The target is the bacterial small ribosomal subunit protein uS9.

Target sequence: MSKSGVKGINLGMGTGRRKSSVARIYIREGKGDIKINGKDFDSYIQLEKFRTIALSPLVLTKTLGKYDLYINVYGGGISGQAGAIRHGVARALLDLDEEYKIVLKSNGFLTRDPRRVERKKSGRKKARKSFQFSKR

Starting nanobody, numbered sequentially along the chain: EVQLVESGGGVVQPGRSLRLSCAASGFTVSYYLMSWVRQAPGKGLEWIGDIFGDLYIEYNPSLKSLVTISRDDSTNTLYLQMNSLRAEDTAIYYCAKSTGYGIEYIDLWGKGTLVTVSS

All structures and changes in binding described here come from computational prediction, not from measurement.

The first design carries L55W/Y101L. Binder L55, in CDR2, rests against target S56, while Y101, in CDR3, lies against target K62 and L64 and hydrogen bonds to the backbones of V59 and L64. The pair is expected to reduce affinity sharply, and the starting nanobody remains the working design. No reliable bound arrangement emerges. Tryptophan may be too bulky, or leucine a poor substitute for a flat ring, but the two effects cannot be separated.

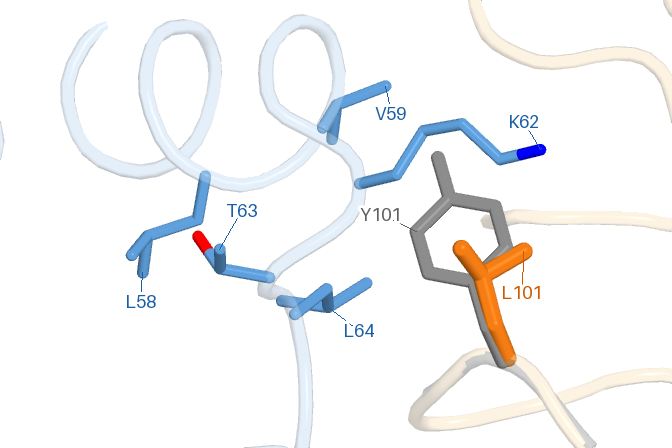
Y101L is overlaid on the earlier pose near target V59, K62 and L64, with the old side chain gray, the new one orange and target residues blue. Only one of the repeated predictions is pictured each time, with dashes for its possible hydrogen bonds; the discussion ignores those that don't recur across predictions.

Y32N/Y101F changes the same CDR3 tyrosine along with CDR1 residue Y32, which hydrogen bonds to target E48 and leans on R51. This design outperforms the starting nanobody in silico and becomes the working design. Binder N32 keeps the bond to target E48, and F101 touches target V59, K62 and L64 while retaining the main-chain bond to L64. The pose shifts: binder T28 gains a backbone hydrogen bond with target E48, and binder Y31 exchanges one with target R51 for one with T52. The hydroxyl at 101 appears dispensable, plausibly because a plain ring suits these largely nonpolar contacts, although either replacement could supply the gain.

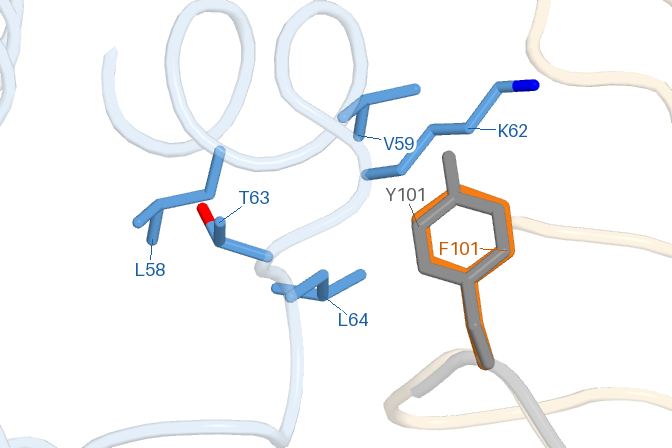
Y101F is shown beside target V59, K62 and L64.

Y31G removes a CDR1 ring that lies across target E48, K49 and T52. Predicted affinity is essentially unchanged, and the working design keeps Y31. In the variant's shifted pose, binder G31 and N32 hydrogen bond to target R51, binder L33 meets target L64, and binder F52 meets target L55. These contacts may offset the loss of the ring and of some hydrogen bonding to target E48.

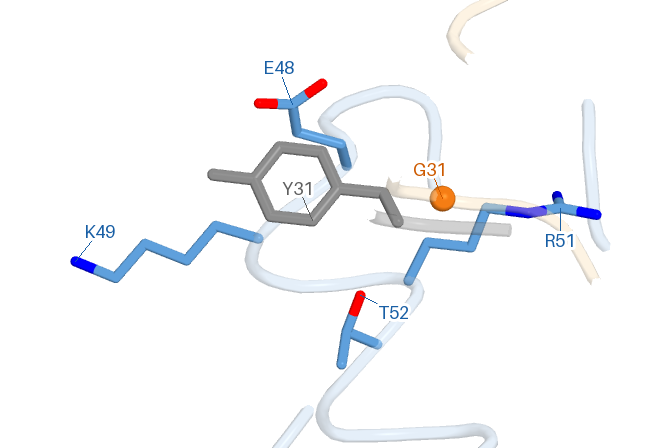
Y31G is shown with target E48, K49, R51 and T52.

T99H alters a CDR3 residue that only grazes target L64 and G65. The design performs about as well as the working design in silico and is not carried forward. Histidine makes the same marginal contact, which probably explains the lack of change.

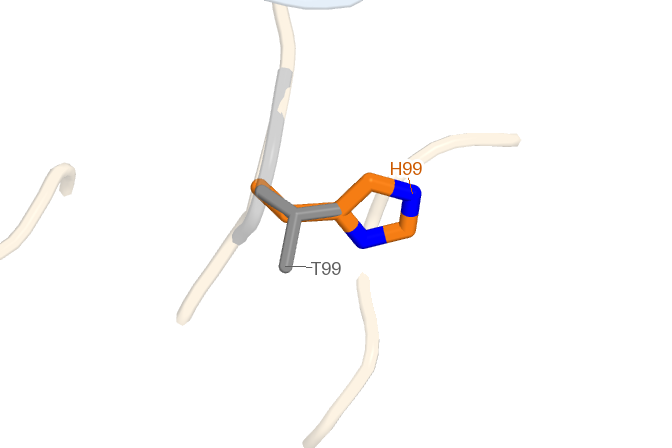
T99H is shown with no target residue near enough to be drawn.

In L55F/G100A, the binder leucine being replaced contacts target S56 and L60, and the CDR3 glycine sits at the fringe of target L64 and G65. The design underperforms badly in silico and is set aside. F55 retains the leucine's partners and A100 presses against target L64, while binder Y105 no longer packs against target G65. These modest differences do not readily explain so large a drop, though the bigger ring may fit poorly or the loop may need glycine's flexibility.

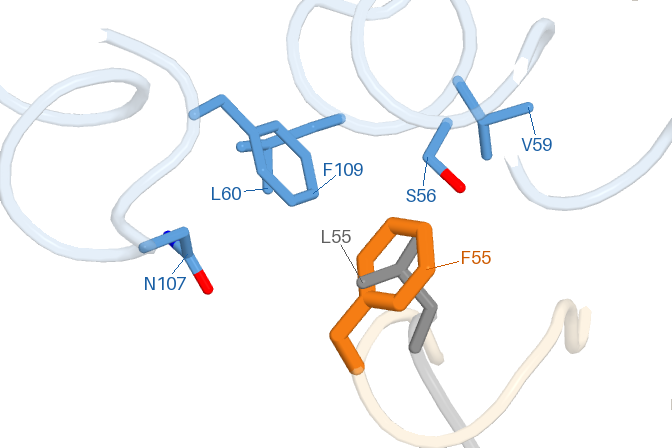
L55F is shown among target S56, V59, L60, N107 and F109.

L55Y/Y56D replaces neighboring CDR2 residues, the leucine on target S56 and L60 and the tyrosine on target V59 and K62. It is expected to reduce affinity greatly, so the working design stands. The nanobody cannot be placed on the target with confidence. A charged aspartate beside target V59 could be costly, as could the added bulk at binder position 55.

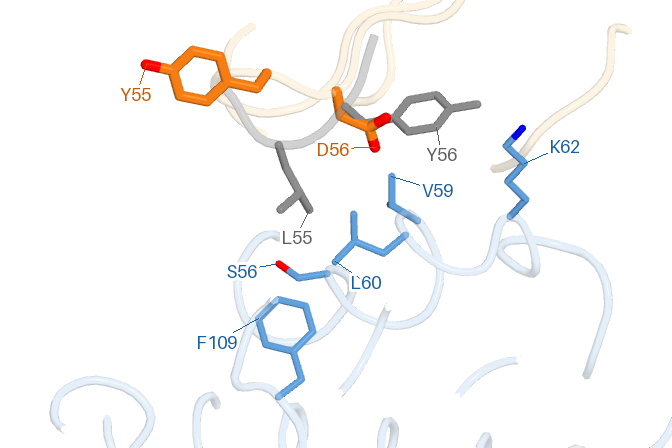
L55Y/Y56D is overlaid on the earlier pose near target S56, V59, L60 and K62.

Y105H changes a CDR3 tyrosine that lies against target G65 and hydrogen bonds to its backbone. The replacement is expected to enhance affinity and joins the working design. H105 stays against target G65, without the hydrogen bond in this model, and a shift in pose brings binder L55 onto target V59. The smaller ring may let the nanobody settle more closely on this hydrophobic part of the target helix.

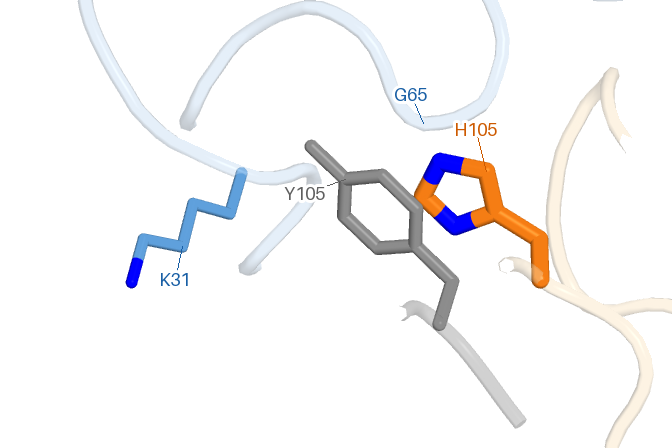
Y105H is shown with target K31 and G65.

Y31K/L55N replaces the binder ring covering target E48, K49 and T52 and the leucine now spanning target S56, V59 and L60. In silico it underperforms the working design by a wide margin, and neither replacement is kept. No dependable complex is predicted. Asparagine is close to leucine in size but polar, so lost hydrophobic contact is a plausible cause. The new lysine could also be repelled by target K49.

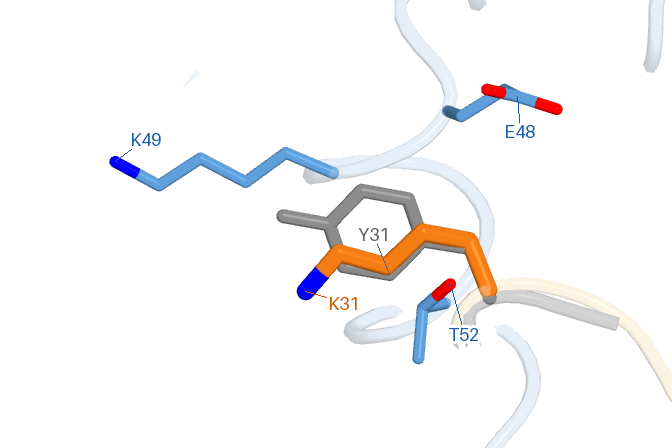
Y31K is shown beside target E48, K49 and T52.

Y56F/T99K involves the CDR2 tyrosine on target V59 and K62 and the CDR3 threonine that scarcely reaches target L64. The pair outperforms the working design in silico, and both replacements are carried forward. F56 preserves the tyrosine's contacts, and K99 forms a new salt bridge with target D42. Lysine's length and charge offer a likely explanation, since histidine at this position made no such contact, but a contribution from Y56F cannot be excluded.

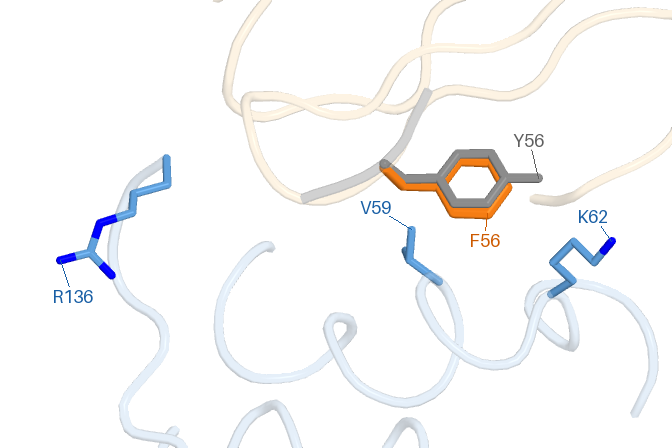
Y56F is shown with target V59, K62 and R136.

Y31G/L33D again removes the CDR1 ring from target E48, K49 and T52, and also changes a leucine that only brushes target L64. A large reduction in affinity is expected, and the design is dropped. Its binding mode is too uncertain to assign contacts. Because Y31G alone was neutral in an earlier background, suspicion falls on placing aspartate near the nonpolar target L64, or on the combination.

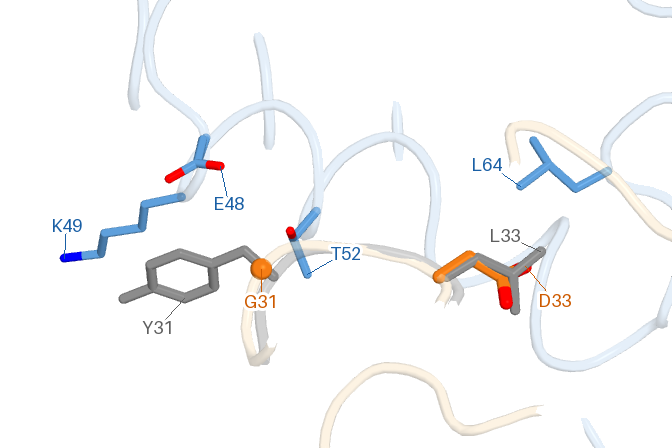
Y31G/L33D is overlaid on the earlier pose near target E48, K49, T52 and L64.

L55G/H105N replaces the binder leucine on target S56, V59 and L60 and the histidine on target G65, which in the current working design also hydrogen bonds to that residue's backbone. The design strongly underperforms in silico and is not retained. The prediction yields no trustworthy pose. Glycine presumably leaves a gap against the target helix, and asparagine may cover target G65 less well than a ring does.

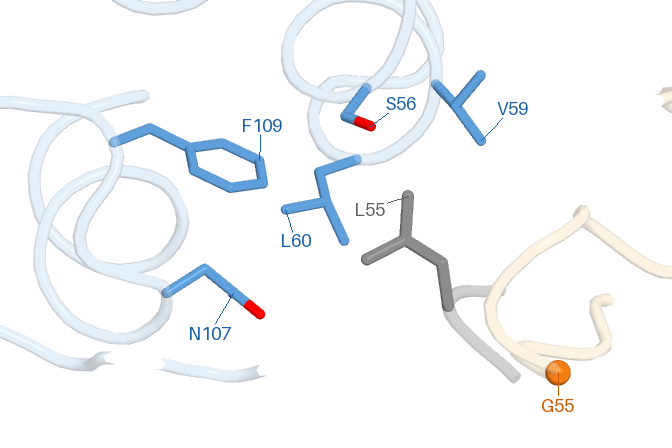
L55G is overlaid on the earlier pose near target S56, V59 and L60.

F56Y/F101S changes two binder phenylalanines that both touch target V59 and K62, with F101 also contacting target L64. The replacements are expected to reduce affinity substantially, and both phenylalanines stay. Y56 contacts target V59 and L60. S101 keeps its contact with target K62 and the main-chain bond to L64, but loses the packing against V59 and L64. Elsewhere, binder L55 leaves target V59, and the K99 salt bridge and H105 hydrogen bond disappear. Since earlier working designs tolerated Y56, the missing ring at 101 is the likelier cause.

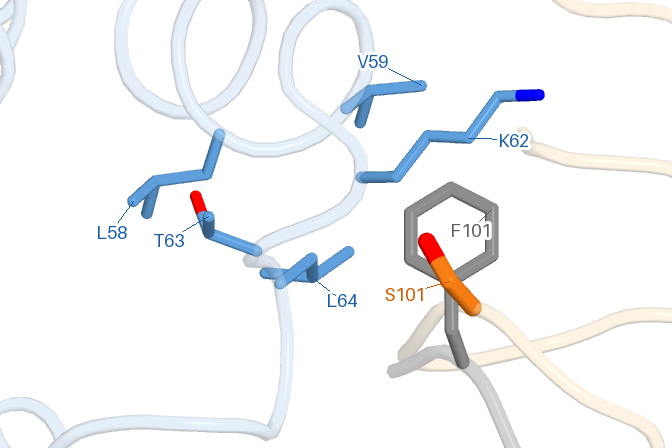
F101S is shown beside target V59, K62 and L64.

F52L/L55G alters CDR2 where F52 lies against target T52 and V59 and the leucine meets target S56, V59 and L60. This design falls far short of the working design in silico and is discarded. No credible docking is found. Shrinking both side chains probably removes too much hydrophobic surface from the target helix, though the effect of F52L alone is unknown.

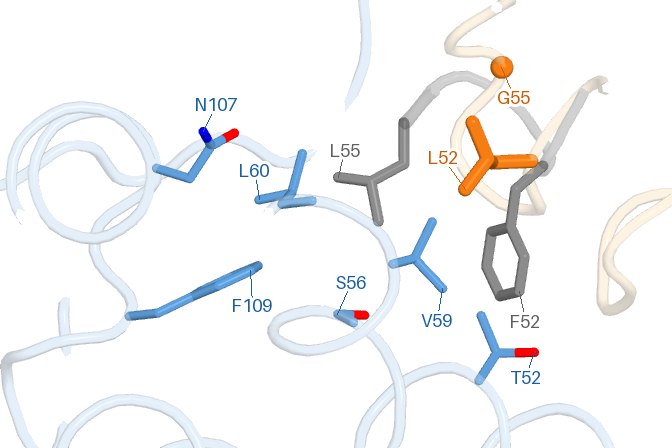
F52L/L55G is overlaid on the earlier pose near target T52, S56, V59 and L60.

D54F/F56L replaces a CDR2 aspartate with no consistent target contact and the binder ring on target V59 and K62. Affinity is expected to stay about level, and the working design is unchanged. F54 finds no stable partner either, while L56 holds target K62 but loses V59. This suggests that position 56 can accept a nonaromatic hydrophobic residue, at least alongside F54.

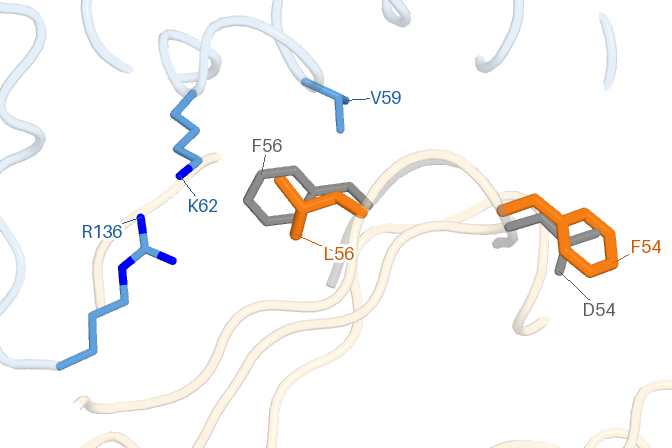
D54F/F56L is shown with target V59, K62 and R136.

D54S/H105G changes the same unengaged aspartate and the binder histidine that rests on and hydrogen bonds to target G65. The pair is expected to reduce affinity markedly and is not adopted. Neither new residue contacts the target consistently, binder L55 loses target V59, and binder K99 loses its salt bridge to target D42. Since position 54 makes no steady contact and tolerated phenylalanine, the more probable cause is that glycine at 105 removes a support for CDR3.

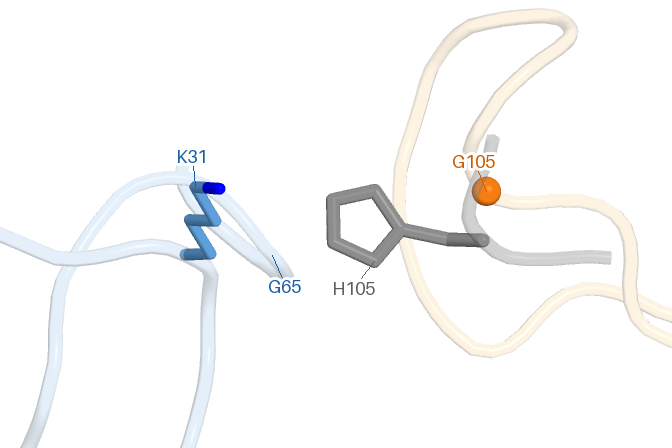
H105G is shown with target K31 and G65.

The best design overall carries Y32N/Y56F/T99K/Y101F/Y105H. It far outperforms the starting nanobody in silico, and its interface is predicted with confidence.

Final sequence: EVQLVESGGGVVQPGRSLRLSCAASGFTVSYNLMSWVRQAPGKGLEWIGDIFGDLFIEYNPSLKSLVTISRDDSTNTLYLQMNSLRAEDTAIYYCAKSKGFGIEHIDLWGKGTLVTVSS

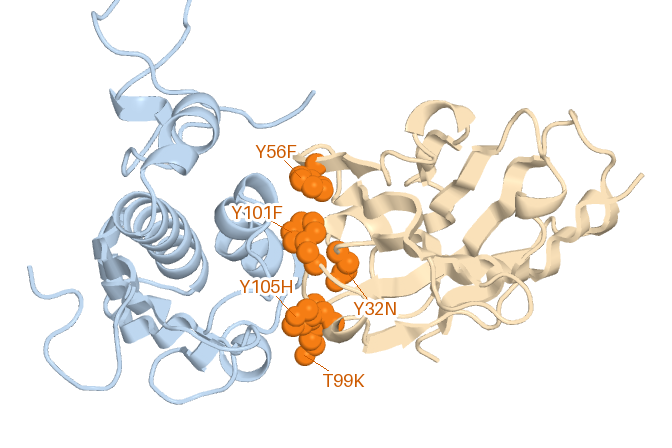
The final complex is shown with the target pale blue, the binder pale orange and the side chains that differ from the start as orange spheres.

The predictions favor a binder that covers target V59, L60 and L64 with hydrophobic side chains, here F52, L55 and F56 in CDR2 and F101 in CDR3. Position 101 appears to need an aromatic ring, though not a hydroxyl, alongside its main-chain bond to target L64. Leucine is the safest choice at 55: every design with a larger, polar or absent side chain there fares far worse in silico, although each also carries a second replacement. Position 56 seems more permissive, accepting phenylalanine, tyrosine or leucine.

Around this core, the predictions favor polar partners: binder T28 and N32 hydrogen bonding to target E48, binder E58 pairing with target K62, and a lysine at 99 reaching target D42. Histidine is preferred to tyrosine at 105, against target G65. Binder Y31 covers target E48, K49 and T52 but may be dispensable. The changes to avoid, all inferred from paired replacements, are aspartate at binder positions 33 or 56, near the hydrophobic patch, and loss of the rings at 101 or 105.